A protein surface that mixes charged side chains with small nonpolar patches poses a double problem: a binder has to cover the patches while giving nearby polar groups partners to replace the water they lose. The site on this DUF3343 domain-containing protein from Treponema pedis was of that kind, a helix bearing lysine, glutamate and asparagine among alanine, glycine and leucine, with loops alongside. The binder was a 119-residue nanobody. All structures and changes in binding described here were computed, and none was measured in the lab.

Target sequence: MNTEVFAIFSFSSSHYAIAAEIAVKGKEEARLIPLPPEISAGCGLVLRVKEDAVKNTAELLNGAEIPYEEIYKLTVENKKRIAEKYDLL

Starting nanobody: QVQLVESGGGLVQAGGSLRLSCGASGTDISDYGMGWYRQASGKQRELVASITSYGNTYYADSVKGRFTISRDNAKNTVYLQMNSLKPEDTAVYYCKAWILRGSSYEEYWGQGTQVTVSS

A model of the two together, with the target as the first chain:
């Protein structure tokens, strides 16, 4: 059984999500994915990164003046997903 | 308490170079993102360059190829090497440090150092 843990950055618009993917491209492994329903019933794009990339990604986005709303921890185990708000440190 | 002090500003002729320094105290900047901003008289403050705690850099288009940001964590200092200076680079330059704590950023600003580029 494999457990994978990701971090999800949410944004107020798809414009910011796309800008965020561009800002981290080539620096961190990142993907735009649809907003997981475990986080919200809404629609939109979020940026998914590996858990160990959260700090660098947050710093990259802040350093490029790309605002994000929330960071979530997304745990994937046996095709089941659990999302919870992420606190650094 | 984080405190940032900029230095190295001054008057320089167009085409010249300056190196700005931002010395930090009250914390170890190795965990912080760092950046340089500038504000020309009558204009909004704008990002010039930034560097993450992992060393990734970002530059405004107006300074790419001319300015270089770097950090020396052992000296608790961040630098901005400014080459090929233009009169348009005239501004007060500010150092910023930031760190993500919980769901919000803590950020700190220096007092600024004046850079004046004469033609």
């Amino acid at each position: 059984m494999n457990t994978e843990v990701f971090a999800i950055f949410s944004f107020s618009s798809s414009h910011y999500a796309i800008a965020a993917e561009i800002a981290v491209k080539g620096k961190e492994e990142a993907r735009l994915i649809p907003l997981p329903p475990e986080i919200s019933a809404g629609c939109g794009l979020v940026l998914r990164v590996k858990e160990d990339a959260v700090k660098n990604t947050a710093e990259l986005l802040n350093g490029a003046e790309i605002p994000y709303e929330e960071i979530y921890k997304l745990t994937v185990e046996n095709k089941k997903r659990i999302a919870e708000k992420y606190d650094l440190l | 308490q984080v405190q940032l002090v900029e230095s190295g500003g001054g008057l320089v002729q167009a085409g010249g170079s300056l190196r700005l320094s931002c010395g930090a105290s009250g914390t170890d900047i190795s965990d912080y993102g760092m950046g340089w901003y500038r504000q020309a008289s009558g204009k909004q403050r704008e990002l010039v360059a930034s560097i993450t705690s992992y060393g990734n850099t970002y530059y405004a288009d107006s300074v790419k190829g001319r300015f270089t940001i770097s950090r020396d964590n052992a000296k608790n200092t961040v630098y901005l090497q400014m080459n090929s200076l233009k009169p348009e680079d005239t501004a007060v330059y500010y150092c910023k440090a930031w760190i993500l704590r919980g769901s919000s950023y803590e950020e700190y600003w220096g007092q600024g150092t004046q850079v004046t580029v004469s033609s």

In the starting model, CDR2 lay against the target helix that runs through Lys55 to Ala64, while CDR3 touched both that helix and the loop around target Leu88. Each candidate was made from the working design, meaning the best one so far.

The first candidate carried Gly102→Phe in CDR3, where the glycine had grazed target Tyr86, Asp87 and Leu88. Were the binder to take on this swap, the predicted result would be a loss of binding. The variant could not be placed reliably, perhaps because the loop needed glycine's flexibility or lacked room for a ring.

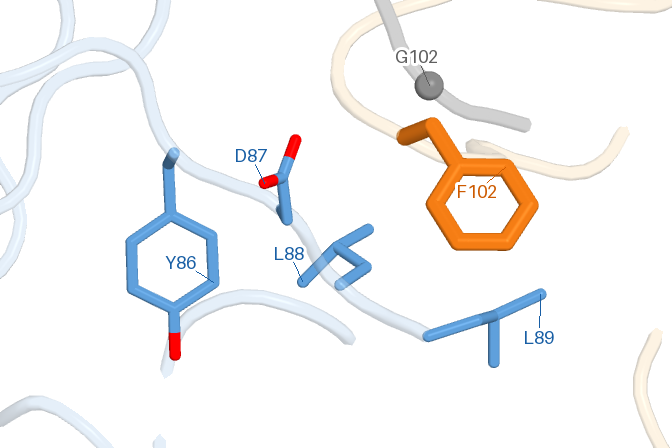
Gly102→Phe beside target Tyr86, Asp87, Leu88 and Leu89, with the old residue in gray, the new in orange and the target's in blue. Dashes in these pictures mark polar contacts in a single prediction; the description keeps to bonds found in a majority of the models.

Tyr54→His changed a CDR2 ring that had rested against target Lys55 and Asn56. This binder was predicted to underperform the working design. Its position was uncertain, but the smaller, more polar ring may have covered those side chains less well.

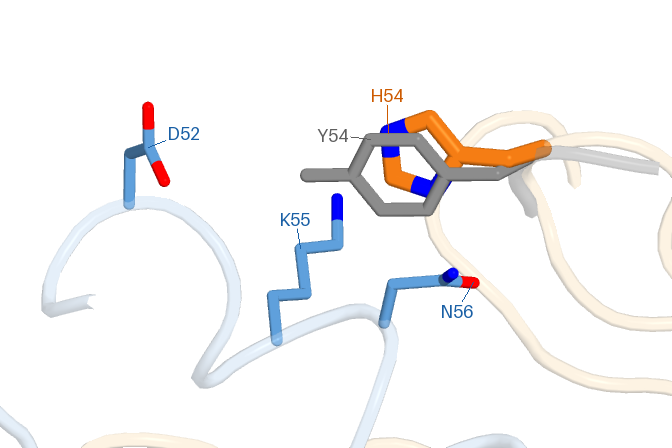
Tyr54→His near target Asp52, Lys55 and Asn56.

Ser53→Asn replaced a CDR2 serine that had hydrogen-bonded to target Glu59 through both backbone and hydroxyl. In this variant, the modelled hold on the target was far weaker. No dependable arrangement emerged; a longer side chain probably could not reproduce that close, paired grip on the carboxylate.

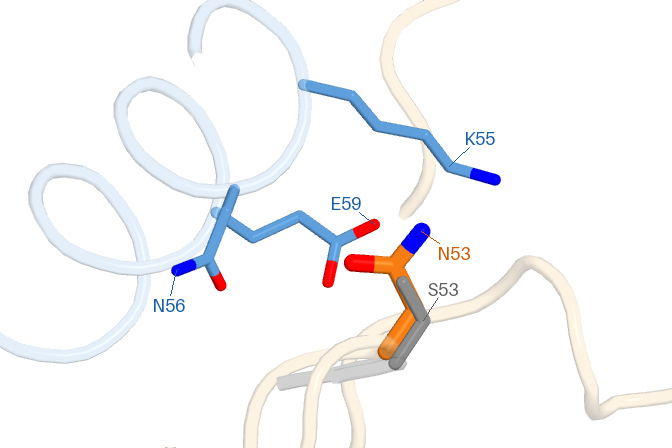
Ser53→Asn overlaid on the earlier pose, with target Lys55, Asn56 and Glu59.

Tyr54→Pro again exchanged the ring lying on target Lys55 and Asn56. Adopting it would be expected to cost binding. The model left the new contacts unresolved, though proline plausibly offered less packing surface while constraining the loop.

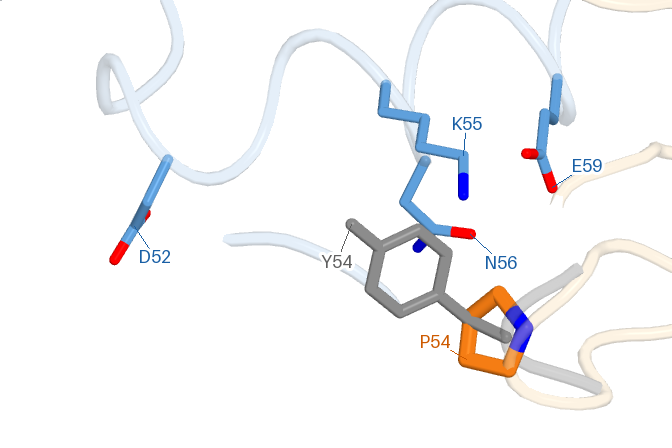
Tyr54→Pro with target Asp52, Lys55, Asn56 and Glu59.

Gly33→Lys + Tyr58→His altered a CDR1 glycine at the edge of contact with target Glu59 and a CDR2 tyrosine resting on target Ala64. The candidate fell far short of the working design in predicted binding and had no trustworthy placement. Crowding by lysine or reduced cover over the alanine could have been responsible.

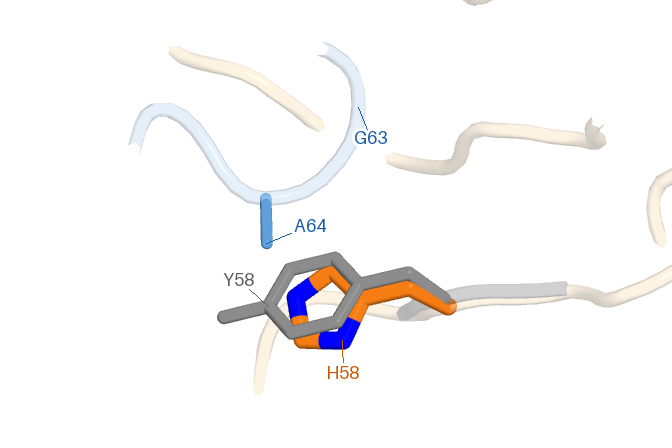
Tyr58→His overlaid on the earlier pose, with target Gly63 and Ala64.

Ser53→His + Asn56→Tyr changed the serine bonded to target Glu59 and the binder's Asn56, which had touched target Lys27 and Leu60 and hydrogen-bonded to the target's own Asn56. The computed hold was far weaker, and the geometry was unsettled. Both swaps put rings in place of compact polar groups, so either might have disrupted CDR2's hydrogen bonds.

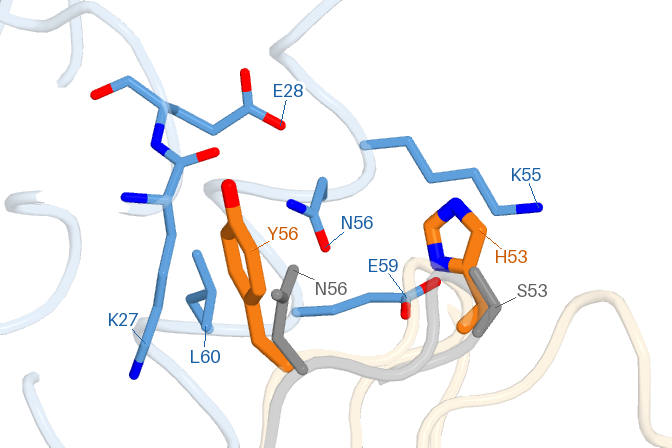
Ser53→His + Asn56→Tyr overlaid on the earlier pose, with target Lys27, Asn56, Glu59 and Leu60.

Thr52→Arg replaced a CDR2 threonine that had hydrogen-bonded to target Asn56 and nestled against target Glu59 and Leu60. The predicted result was a large loss of binding, with no reliable complex. Although arginine complements glutamate in charge, it was probably too long for this space.

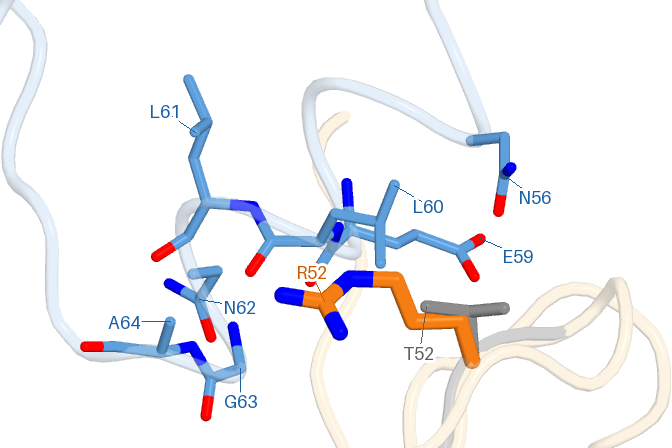
Thr52→Arg overlaid on the earlier pose, with target Asn56 and Glu59 through Ala64.

Gly33→Asn + Tyr54→Arg changed the glycine near target Glu59 and the ring on target Lys55 and Asn56. This binder was computed to underperform the working design by a wide margin. Its contacts could not be established. Arginine may have been repelled by the target lysine, but its effect could not be separated from the asparagine's.

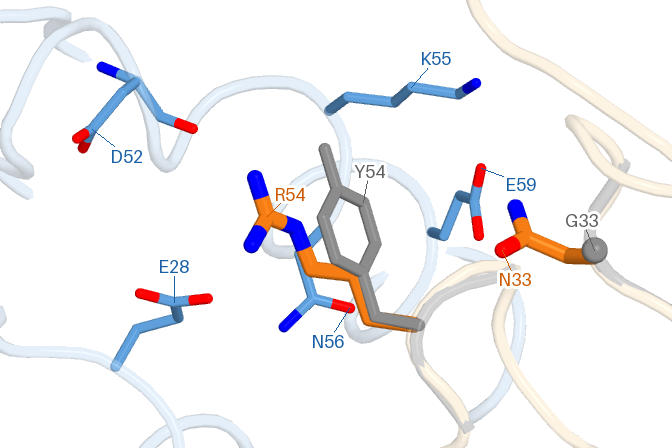
Gly33→Asn + Tyr54→Arg overlaid on the earlier pose, with target Glu28, Asp52, Lys55, Asn56 and Glu59.

Thr52→Leu + Gly102→Met replaced the threonine set among target Asn56, Glu59 and Leu60 and the glycine skirting target Tyr86 to Leu88. The modelled hold was much weaker, with no convincing placement. Leucine could not make threonine's side-chain hydrogen bond, though methionine might also have contributed.

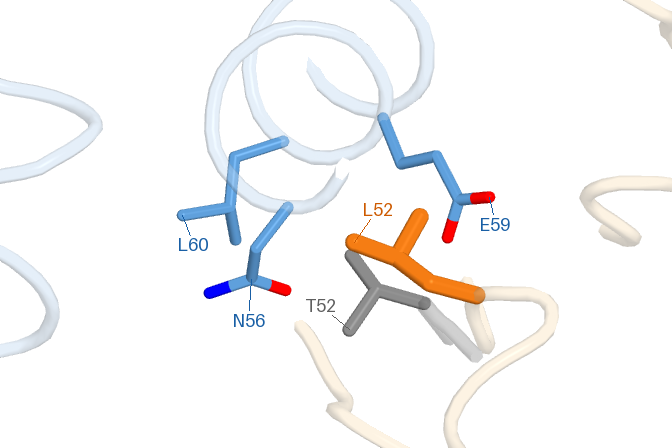
Thr52→Leu with target Asn56, Glu59 and Leu60.

Gly33→Asp put an acid where the glycine had only brushed target Glu59. Taking it on would be expected to reduce binding sharply. The model found no dependable fit, and repulsion between neighbouring carboxylates was a likely cause.

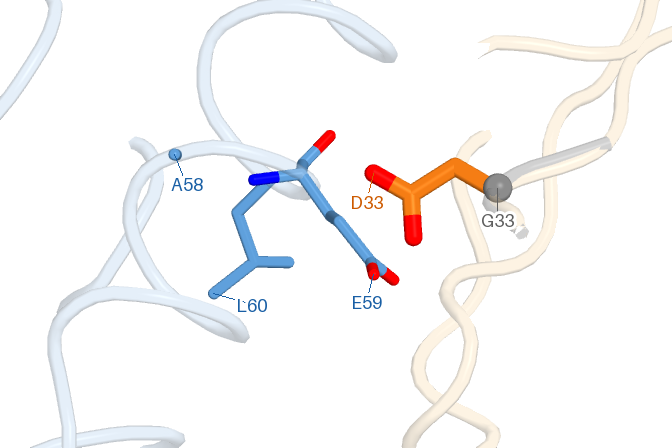
Gly33→Asp overlaid on the earlier pose, with target Ala58, Glu59 and Leu60.

Thr52→Leu then came alone, at the position bonded to target Asn56 and packed against target Glu59 and Leu60. Its predicted binding fell far below the working design's, and its placement was again uncertain. Leucine was thus sufficient for a large loss. Together with the arginine result, this suggested a need for threonine's small size, its hydroxyl or both.

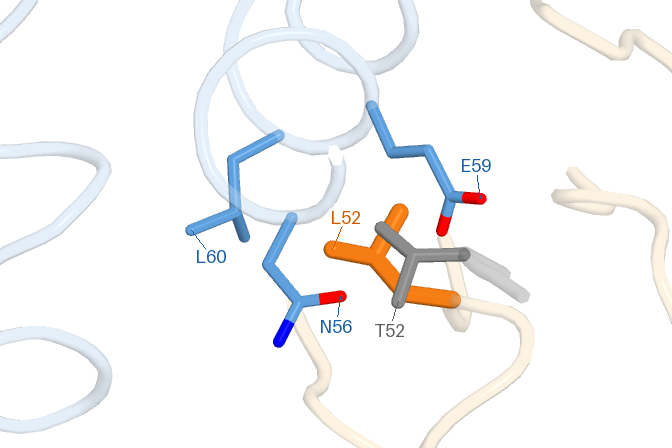
Thr52→Leu beside target Asn56, Glu59 and Leu60.

Gly33→Ala added a methyl group to the residue that had scarcely reached target Glu59. In this variant, the predicted hold was stronger. Alanine packed against the glutamate, apparently filling a small gap without aspartate's charge or bulk. This candidate replaced the starting nanobody as the working design.

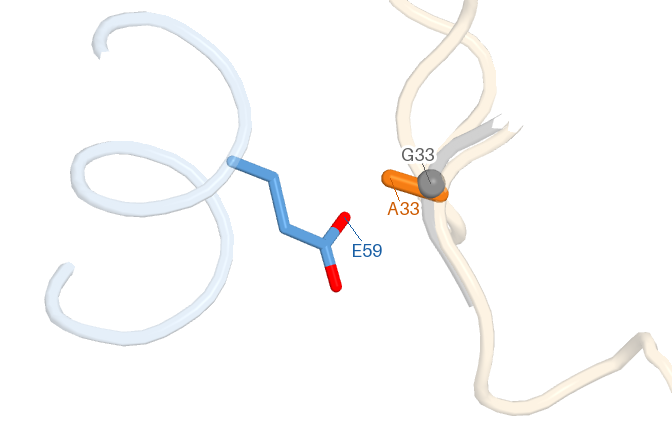
Gly33→Ala beside target Glu59.

Tyr54→Ser put a short polar side chain in place of the ring on target Lys55 and Asn56. The expected result was a large loss of binding, and the contacts were unresolved. As with histidine and proline, lost packing surface was the likely cause; a hydroxyl alone did not appear to substitute for tyrosine.

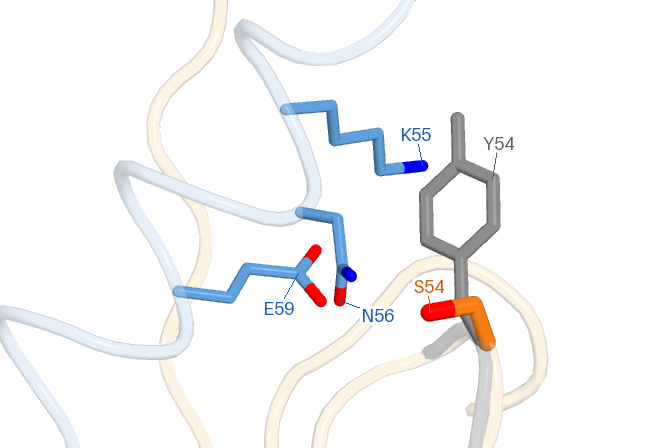
Tyr54→Ser overlaid on the earlier pose, with target Lys55, Asn56 and Glu59.

Ser53→His, now on its own, changed the serine hydrogen-bonded to target Glu59. This binder trailed far behind the working design in the prediction and could not be positioned with confidence. Like asparagine, histidine can donate hydrogen bonds, so the problem was probably size and geometry.

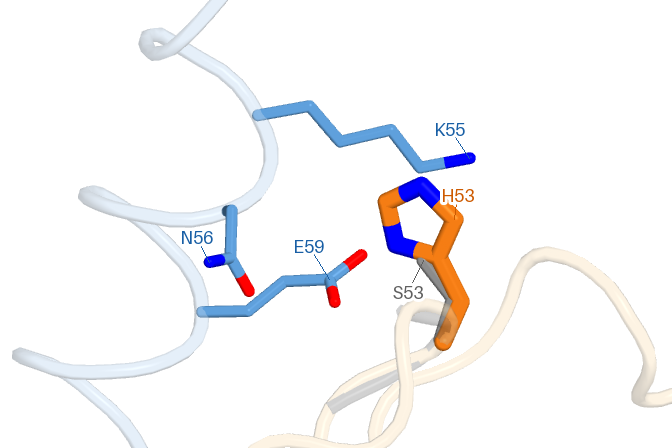
Ser53→His overlaid on the earlier pose, with target Lys55, Asn56 and Glu59.

Tyr105→Phe removed the hydroxyl from a CDR3 residue that, in the working design, had touched and hydrogen-bonded to target Asn62. The modelled hold was stronger. Phenylalanine lay against target Ala58, Glu59, Asn62 and Tyr68, and the backbone of binder Ser103 gained a hydrogen bond to target Tyr68. With no hydroxyl to satisfy, the ring may have settled more fully onto the helix. The swap was kept alongside Ala33.

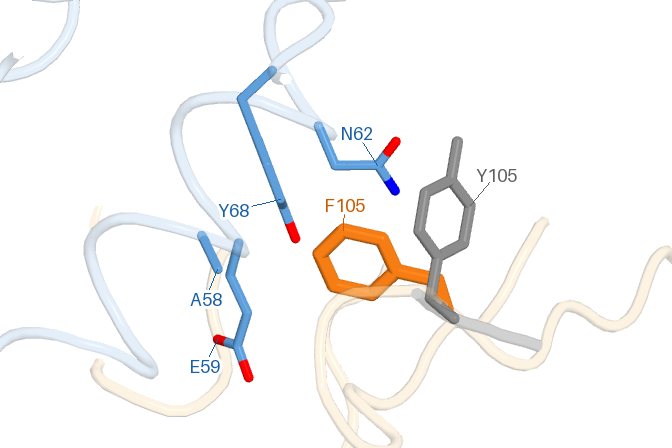
Tyr105→Phe with target Ala58, Glu59, Asn62 and Tyr68.

Tyr32→Asn + Asn56→Asp changed a CDR1 tyrosine with no lasting target contact and the CDR2 asparagine that had touched target Lys27 and bonded to target Asn56. Were the binder to take on both, the predicted result would be a large improvement in binding. Binder Asn32 only grazed target Glu59, while Asp56 kept the asparagine's contacts but sat near the like-charged target Glu28.

Elsewhere, framework Tyr37 gained a hydrogen bond to target Glu65, and binder Phe105 reached target Leu88. Binder Asp31 lost its salt bridge to target Lys55, Leu100 its contact with target Ala58, and Ser103 its bond to target Tyr68. Attraction between the new aspartate and target Lys27 may have helped, but these mixed changes did not explain the size of the gain, and neither swap was tested alone. Both entered the working design.

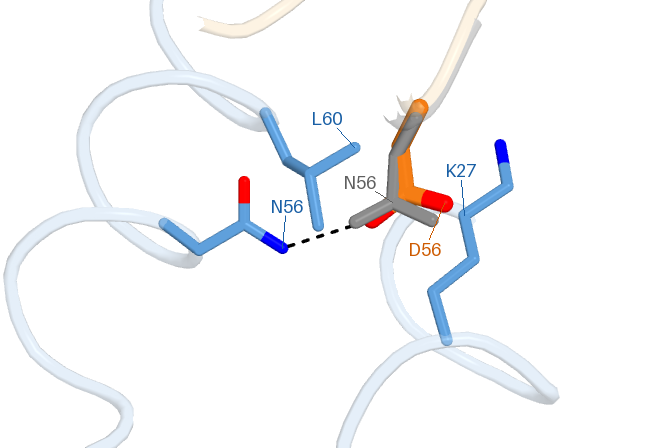
Asn56→Asp with target Lys27, Asn56 and Leu60.

Phe105→Asn replaced the ring that by then lay on target Ala58, Glu59 and Leu88. This binder was predicted to underperform the working design. The asparagine hydrogen-bonded to target Asn62, binder Asp56 reached target Leu60, and binder Gly102 made a backbone-to-backbone bond with target Leu88, while binder Leu100 lost target Leu89. As the tyrosine comparison had suggested, nonpolar packing here seemed worth more than a bond to Asn62.

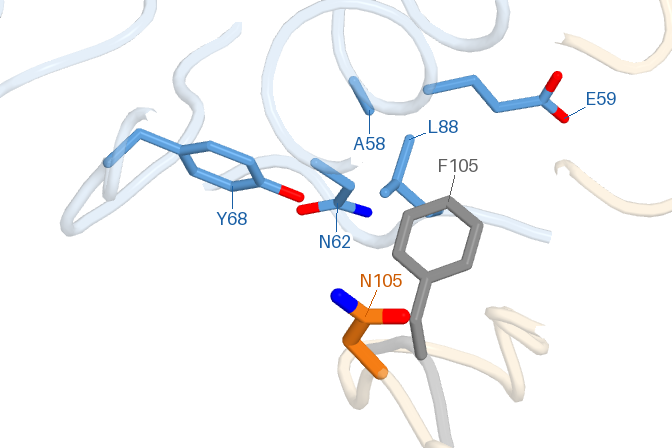
Phe105→Asn with target Ala58, Glu59, Asn62, Tyr68 and Leu88.

Asp31→Glu + Trp98→Glu changed a CDR1 residue whose backbone had bonded to target Lys55 and a CDR3 tryptophan covering target Asn62 and Gly63. The computed hold was far weaker. Binder Glu31 kept the backbone bond, but Glu98 hardly reached target Asn62, and binder Tyr37 lost both its bond and its packing with target Glu65. Removal of the broad indole was the likelier cause, although the swaps were not separated.

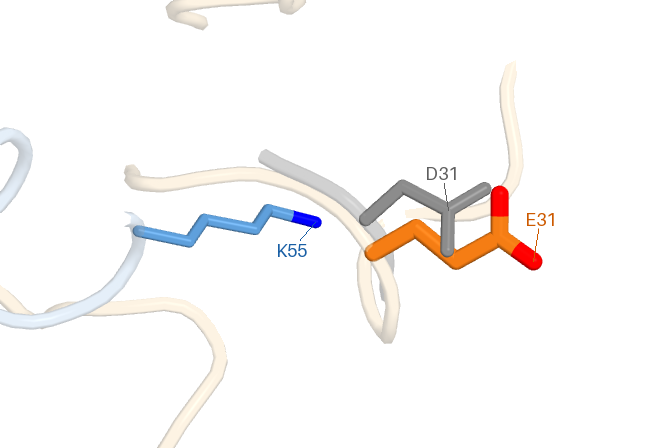
Asp31→Glu beside target Lys55.

The best design overall carried Tyr32→Asn + Gly33→Ala + Asn56→Asp + Tyr105→Phe. It was predicted to bind far better than the start, with a confidently modelled interface.

Final nanobody: QVQLVESGGGLVQAGGSLRLSCGASGTDISDNAMGWYRQASGKQRELVASITSYGDTYYADSVKGRFTISRDNAKNTVYLQMNSLKPEDTAVYYCKAWILRGSSFEEYWGQGTQVTVSS

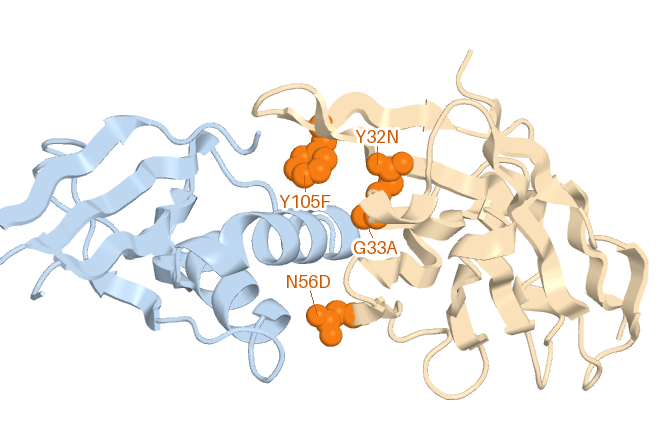
The final complex, with the target in pale blue, the binder in pale orange and side chains that differ from the start as orange spheres.

The predictions favored small, closely fitted binder residues around target Glu59: alanine at 33 for packing, serine at 53 for paired hydrogen bonds, and threonine at 52 for packing and a bond to target Asn56. Around that core they favored aromatic cover, with Tyr54 on target Lys55 and Asn56 and Phe105 on target Ala58, Glu59 and Leu88. Support for binder Trp98 and Tyr58, and for Asn32 with Asp56, came only from paired swaps. Binder Tyr37, Leu47 and Ser50 at target Gly63 to Glu65, Thr57 at target Lys27, and Leu100 and Ser103 at target Asp87 to Leu89 completed the modelled interface but were never varied.

The predictions argued against larger side chains at binder positions 52 and 53, an acid at 33, a bulky ring at 102, and giving up the six-membered ring at 54 or 105, even where a new hydrogen bond came in exchange.